Nanobody replacements against a Cryobacterium Hpt domain-containing protein

The target is an Hpt domain-containing protein from Cryobacterium, possibly just one domain of it: MSSLVDPATLQRLRRDLGGDVAIQNRFVNDFLDLWHNRELRLCRALATADLEDADIVLLSIRSSSQMLGAVRLENTAGLLHRTLKDQDLPGCRQQLPRLAAVATDTCLALSRYIAR

The starting binder is a nanobody, numbered sequentially along its chain: EVQLLESGGGLVQPGGSLRLSCAASGRPSFGFWTGWFRQAPGKGREFVATIMVEEGNKYYGDSVKGRFTISRDNSKNTAYLQMNSLRAEDTAVYYCAAEYASEDSSGNLVTTIYWGQGTQVTVSS

Folding the sequences together gives this model.
């Protein structure tokens, strides 16, 4: 069963930031709280051909995913980001539903991780 | 390469105030968060506060809520920690930390947490 979230990455983040599980959970909660706005910002940037803002949002999604061990979301956003760098906006828009679905599953997995 | 420079530490009486600064230099591609951590002698590193660069969300450790305020001046790439109502238990070395991401030449994401050298805060009569 492939994990949407790598627990070893979250444990490493906690250790690197002083070992307190509360700091780890706050970073997870921040990711959960920000996701809706990030998705909206990306959709708007792609709809208006704002390549600079789309680049910024995708880098934000990739980096926060990598920090929390959200491997599938990181990879999915990475593929979309490469499509953007090729300036293929229709291709980017075609990838949005998969990105949203992976993000939904990722947010559920993260919520379950911190709820234990 | 990113360097973080803390300033503003010192000796202060209980009930007093200090303002710490964390100035980032170098060429970061994207900043995700900036924060403050502290370490008292013989203790582990304790989370104090963070501010998220993108939306400005602020989080505080339970021991400092209501007394400390984190803020950021984006034009100076500098974060601040206003510490009010200081207590003896706030005595520690305070470290600034920040996470930056960049892409290597192949497009791979590289993220790193950078730490400052620390600034001493001493709360004593």

All structures and binding effects here are computed rather than measured, and could be mistaken.

Is the Thr111Ile mutant predicted to bind more strongly than the starting design, the first baseline? Thr111, in the binder's CDR3, rests against target Ser63 and hydrogen-bonds to Gln66. No, the mutant is predicted to bind more weakly. Isoleucine touches both residues but has no hydroxyl to make the hydrogen bond, which probably matters beside a polar glutamine. The binder's Glu54, Asn57 and Leu109 also lose hydrogen bonds. The baseline stays.

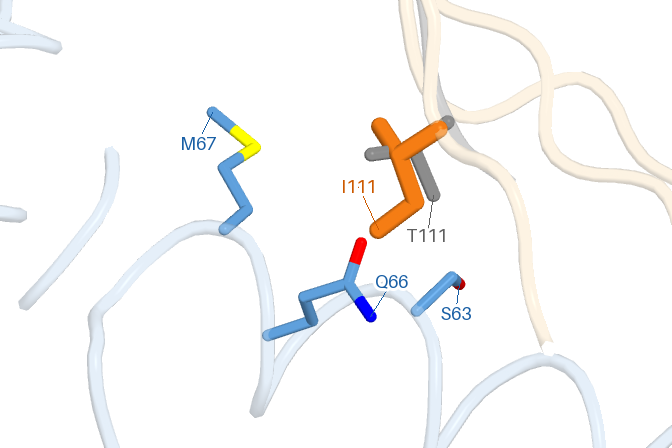
Thr111Ile near target Ser63, Gln66 and Met67, with the old side chain gray, the new one orange and target residues blue. Only one of the repeated predictions is pictured each time, with dashes for its possible hydrogen bonds; the text counts only contacts that most of the models share.

Suppose someone swapped in Met52Ile+Lys58Thr, both in CDR2. Met52 lies against target Phe27 and Asp30, while Lys58 has no lasting contact. Would that be an upgrade? No, the prediction is more of a wash. The shorter Ile52 keeps Asp30 but loses Phe27, and Thr58 stays clear of the target. A few other contacts go too, and the contacts do not explain why this costs so little. Neither replacement is kept.

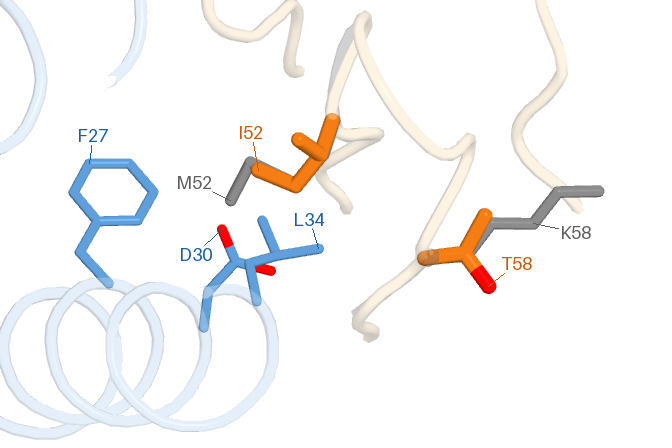
Met52Ile+Lys58Thr, shown with target Phe27, Asp30 and Leu34.

Is Gly31Leu+Ile113Asp predicted to bind more tightly than the baseline? Gly31 in CDR1 makes no regular contact, and Ile113 in CDR3 only grazes target Leu17. Yes, more tightly, as modelled. Neither new residue holds the target, but the binder settles differently. Its Phe32 gains target Ser63, Phe47 gains Leu17 and Glu54 gains Ile56, while Trp33 and Thr50 leave Phe27 and Phe37 leaves Leu17. The benefit may be indirect, through loop shape, and cannot be assigned to either replacement. Both enter the baseline.

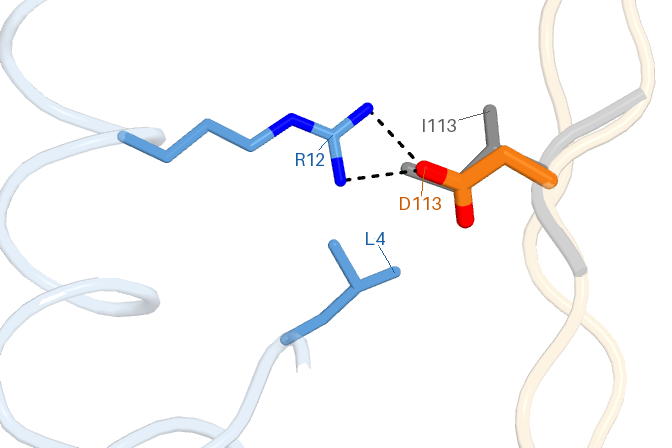
Ile113Asp with target Leu4 and Arg12, the old binder laid onto the new pose.

Is Glu103Asp something I'd regret ordering? Glu103 in CDR3 forms salt bridges with target Arg62 and Lys85. No, the replacement is predicted to improve binding. Asp103 makes the same bridges, so the contacts alone do not explain the gain. A shorter acid has less flexibility to give up on binding, which may help. It is carried forward.

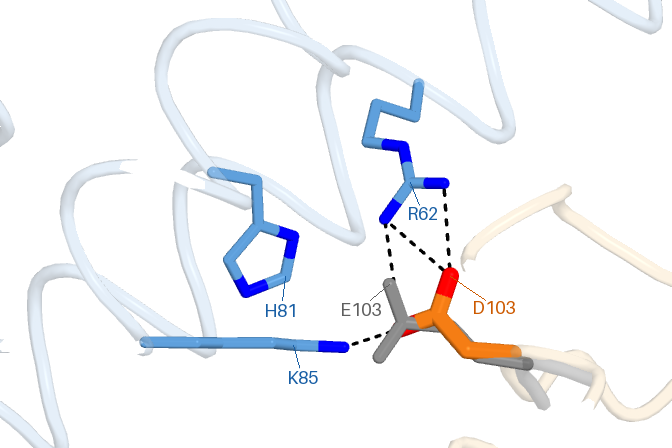
Glu103Asp beside target Arg62, His81 and Lys85.

Is predicted binding gained or reduced with Asn57Tyr+Gly107Tyr? Asn57 in CDR2 touches and hydrogen-bonds to target Asp30, and the backbone of Gly107 in CDR3 hydrogen-bonds to target Arg62. Predicted binding is greatly reduced. Neither tyrosine finds a stable partner and the binder moves, its Phe30 losing target Ser60 and its Tyr59 losing Ile23 and Arg26. A large ring may not fit where glycine lets the backbone approach closely, though either replacement could be responsible. Both are dropped.

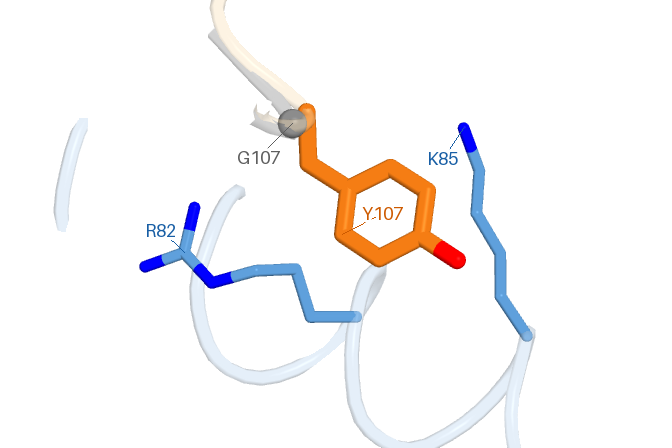
Gly107Tyr, shown with target Arg82 and Lys85.

Is the Phe32Leu+Asp103Leu mutant predicted to bind more strongly? Phe32 in CDR1 covers target Ser63, Ser64 and Met67, and Asp103 pairs with target Arg62 and Lys85. No, the mutant is expected to bind far more weakly. Leu32 reaches only Ser63, and Leu103 trades the salt bridges for contact with target Leu59 and His81. The binder's Glu54 gains polar links to Arg38 and Ser60 while leaving Ile56. Losing the ring, the charge or both probably explains the fall. The baseline stands.

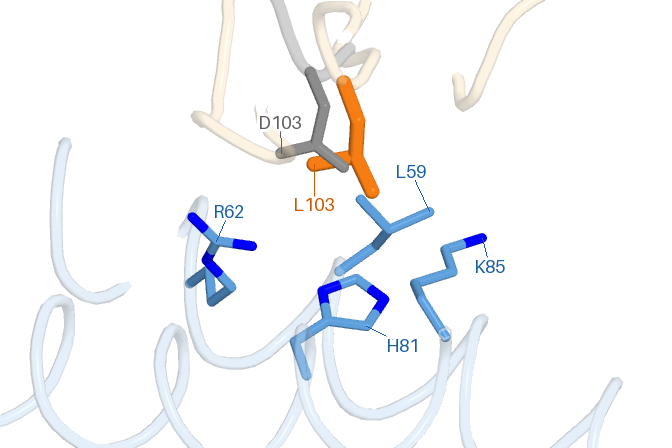
Asp103Leu among target Leu59, Arg62, His81 and Lys85.

Suppose someone swapped in Phe30Leu+Gly107Thr. Phe30 in CDR1 sits against target Leu59 and Ser60, and Gly107 offers its backbone to target Arg62. Would that be an upgrade? No, a large predicted downgrade. The mutant cannot be placed reliably on the target, so its contacts are unknown. Leucine may cover too little surface, or a branched threonine may distort the loop. Neither is kept.

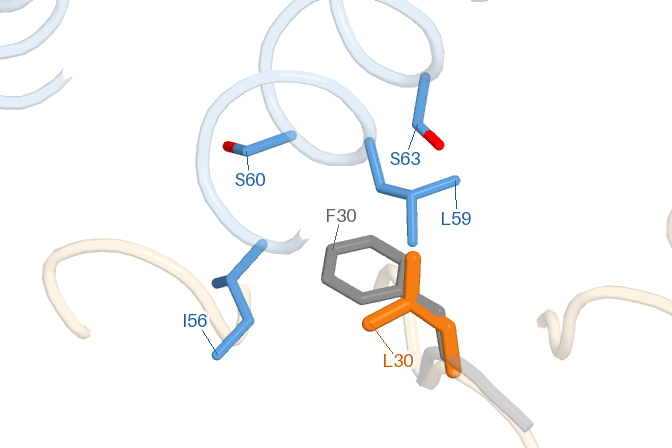
Phe30Leu with target Ile56, Leu59, Ser60 and Ser63, the mutant laid onto the earlier design's pose.

Is Asn57Leu+Glu99Gln expected to bind more tightly than the baseline? Asn57 hydrogen-bonds to target Asp30, while Glu99 in CDR3 has by now lost its initial contact with target Met67. Yes, the mutant is predicted to bind more tightly. Leu57 gives up the hydrogen bond but lies against both Asp30 and target Leu34, and Gln99 has no regular partner. The binder's Thr111 regains its hydrogen bond to Gln66, and Tyr59 leaves Ile23. Leucine meeting leucine is a plausible benefit, but removing the charge at 99 could also contribute. Both join the baseline.

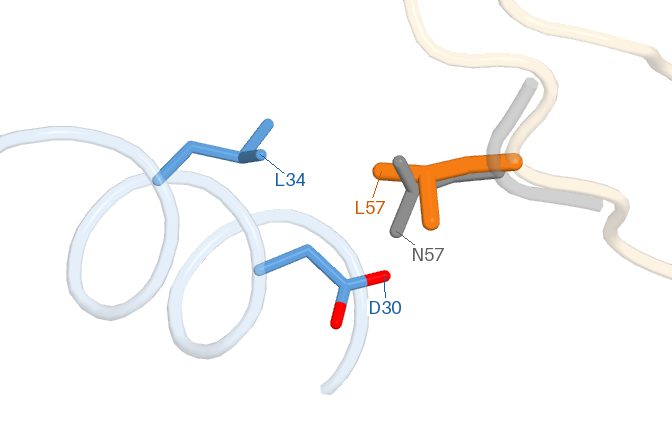
Asn57Leu beside target Asp30 and Leu34.

Is Phe30Ser, which removes the ring lying on target Leu59 and Ser60, something I'd regret ordering? Probably; predicted binding gets much worse. Ser30 no longer holds the target, and a new hydrogen bond from the binder's Glu54 to Ser60 does not compensate. As a lone replacement, this shows that Phe30 matters in the model, likely by burying nonpolar surface that serine cannot reach. Phe30 stays.

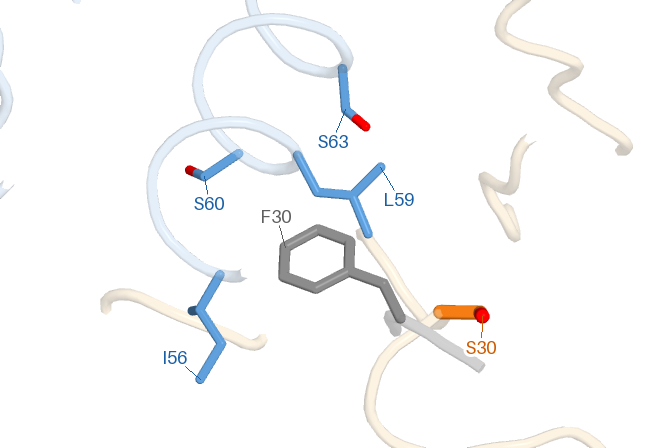
Phe30Ser with target Ile56, Leu59, Ser60 and Ser63.

Is computed binding gained or reduced with Pro28Gly, at a CDR1 position that does not engage the target? Neither; it is predicted to be about unchanged. Glycine makes no contact either, and the result suggests the loop does not depend on proline's stiffness. The baseline keeps Pro28.

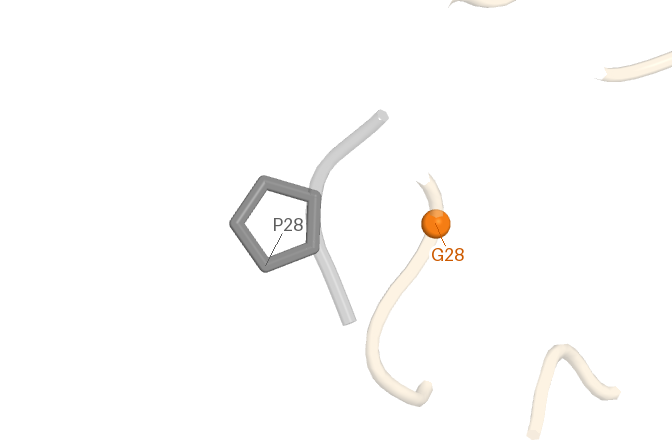
Pro28Gly, with no target residue close enough to draw.

Is the Thr34Leu+Lys58Thr mutant predicted to bind more strongly? Neither the binder's Thr34, in CDR1, nor its Lys58 has a lasting target contact. No, its computed binding appears comparable. The new leucine stays off the target, while Thr58 makes a backbone hydrogen bond to target Arg26 that seems to add little. The pair is not adopted.

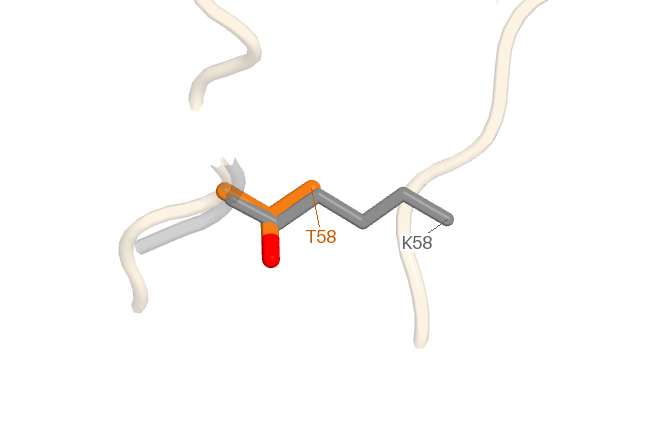
Lys58Thr, with no target residue near enough to show.

Suppose someone swapped in Phe30Gln+Leu57Arg. Phe30 covers target Leu59 and Ser60, and Leu57 touches target Asp30 and Leu34. Would that be an upgrade? No, the model gives a steep downgrade. Gln30 retains only Leu59, and Arg57 forms a salt bridge with Asp30 but loses Leu34. The binder's Glu54 again trades Ile56 for Arg38 and Ser60. Given the serine result, losing Phe30 could account for the drop, so arginine cannot be judged separately. The baseline is unchanged.

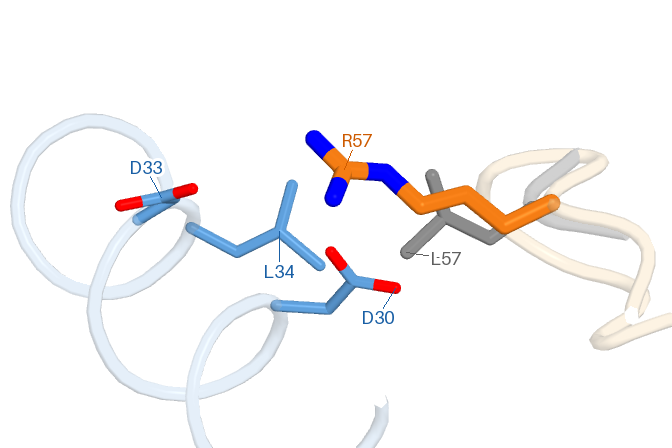
Leu57Arg beside target Asp30, Asp33 and Leu34.

Is Glu54Leu+Asp103Glu predicted to bind more tightly than the baseline? Glu54 in CDR2 forms a salt bridge with target Arg41 and touches Ile56, while Asp103 pairs with target Arg62 and Lys85. No, far less tightly, by prediction. Leu54 keeps Ile56 but cannot pair with Arg41. Glu103 keeps its bridges, though the binder's Gly107 loses a backbone hydrogen bond to Arg82. The mutant undoes an earlier gain and also removes a charge pair, so both replacements may contribute. Neither is kept.

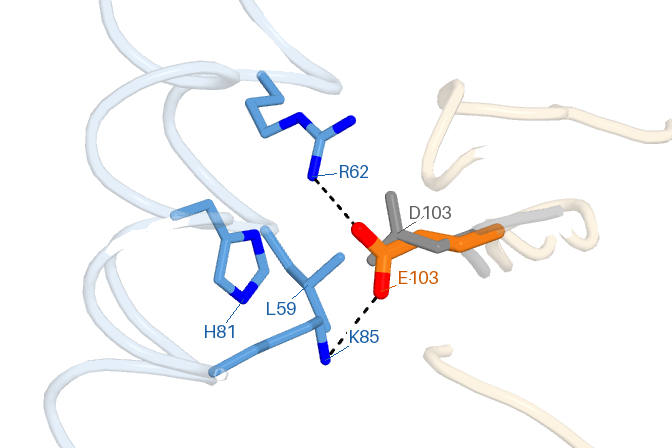
Asp103Glu with target Leu59, Arg62, His81 and Lys85.

Is Lys58Thr alone something I'd regret ordering, given that the lysine has no regular target partner? Not really; predicted binding is about the same. The backbone hydrogen bond to target Arg26 returns, and the binder's Tyr59 regains Ile23. Such additions may be too peripheral to matter. Lys58 remains.

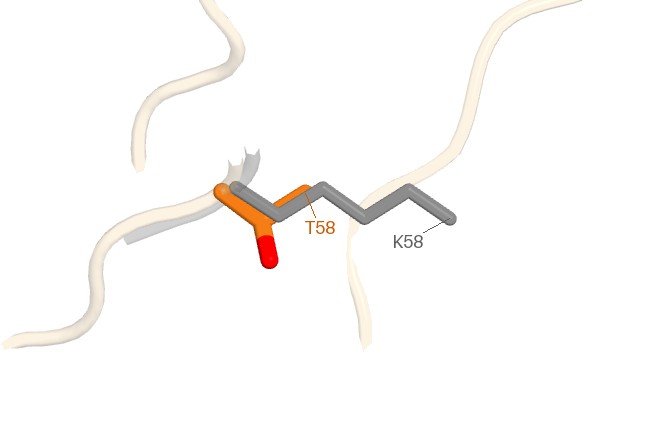
Lys58Thr, with no target residue within drawing range.

Is modelled binding gained or reduced with Thr34Leu alone, where the binder's threonine is not engaged with the target? Neither; the prediction is essentially unchanged. Leucine also stays out of the interface. With the Lys58Thr result, this suggests their paired mutant was not hiding opposite effects. The baseline stays.

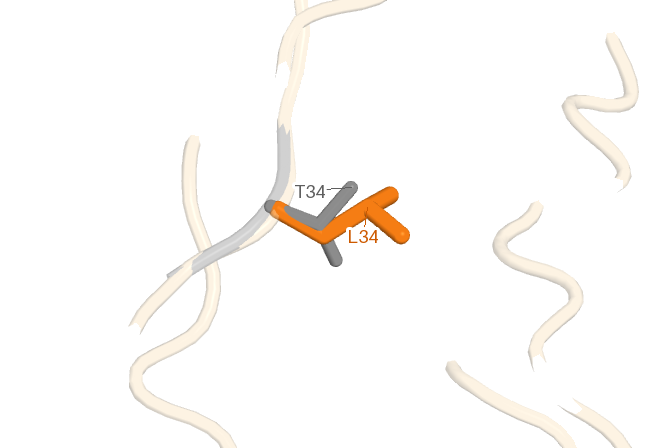
Thr34Leu, with no target residue close enough to appear.

The best design overall carries Gly31Leu+Asn57Leu+Glu99Gln+Glu103Asp+Ile113Asp. It is predicted to bind far better than the start, with a confidently modelled interface: EVQLLESGGGLVQPGGSLRLSCAASGRPSFLFWTGWFRQAPGKGREFVATIMVEEGLKYYGDSVKGRFTISRDNSKNTAYLQMNSLRAEDTAVYYCAAQYASDDSSGNLVTTDYWGQGTQVTVSS

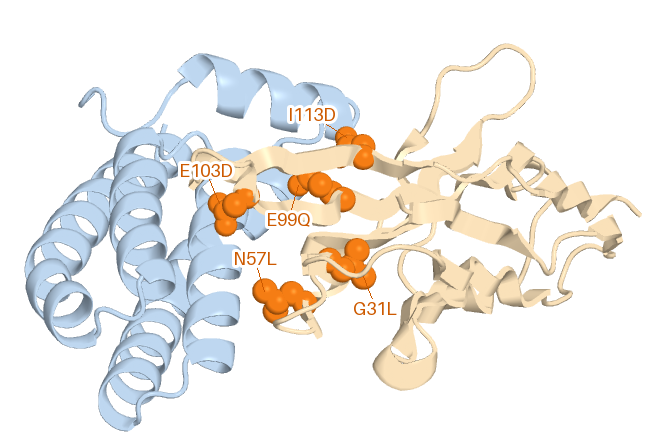
The final complex, with the target pale blue, the binder pale orange and side chains that differ from the start as orange spheres.

So what does this target want from a binder? The predictions favor aromatic and nonpolar cover for its helices, combined with acids facing its basic residues. The clearest case is the binder's Phe30 on target Leu59 and Ser60. Phe32 on Ser63, Ser64 and Met67, and Leu57 on Asp30 and Leu34, also look suitable, though they were changed only in pairs. Among polar contacts, the predictions favor aspartate over glutamate at binder position 103, facing Arg62 and Lys85, and threonine over isoleucine at 111, facing Gln66. With less certainty, they favor Glu54 against Arg41, and Gly107, whose backbone bonds to Arg62 and Arg82.

The modelled interface also uses the binder's Phe47, Met52, Glu55, Tyr59 and Leu109, of which only Met52 was varied, with little effect in a paired mutant. Like charges remain close between binder Asp62 and target Asp20, and between binder Lys65 and target Arg26, and neither was tested. The predictions argue against removing the rings at binder positions 30 and 32, neutralizing the acids at 54 and 103, or adding a side chain at 107. The replacements tried at 28, 34 and 58 make little predicted difference.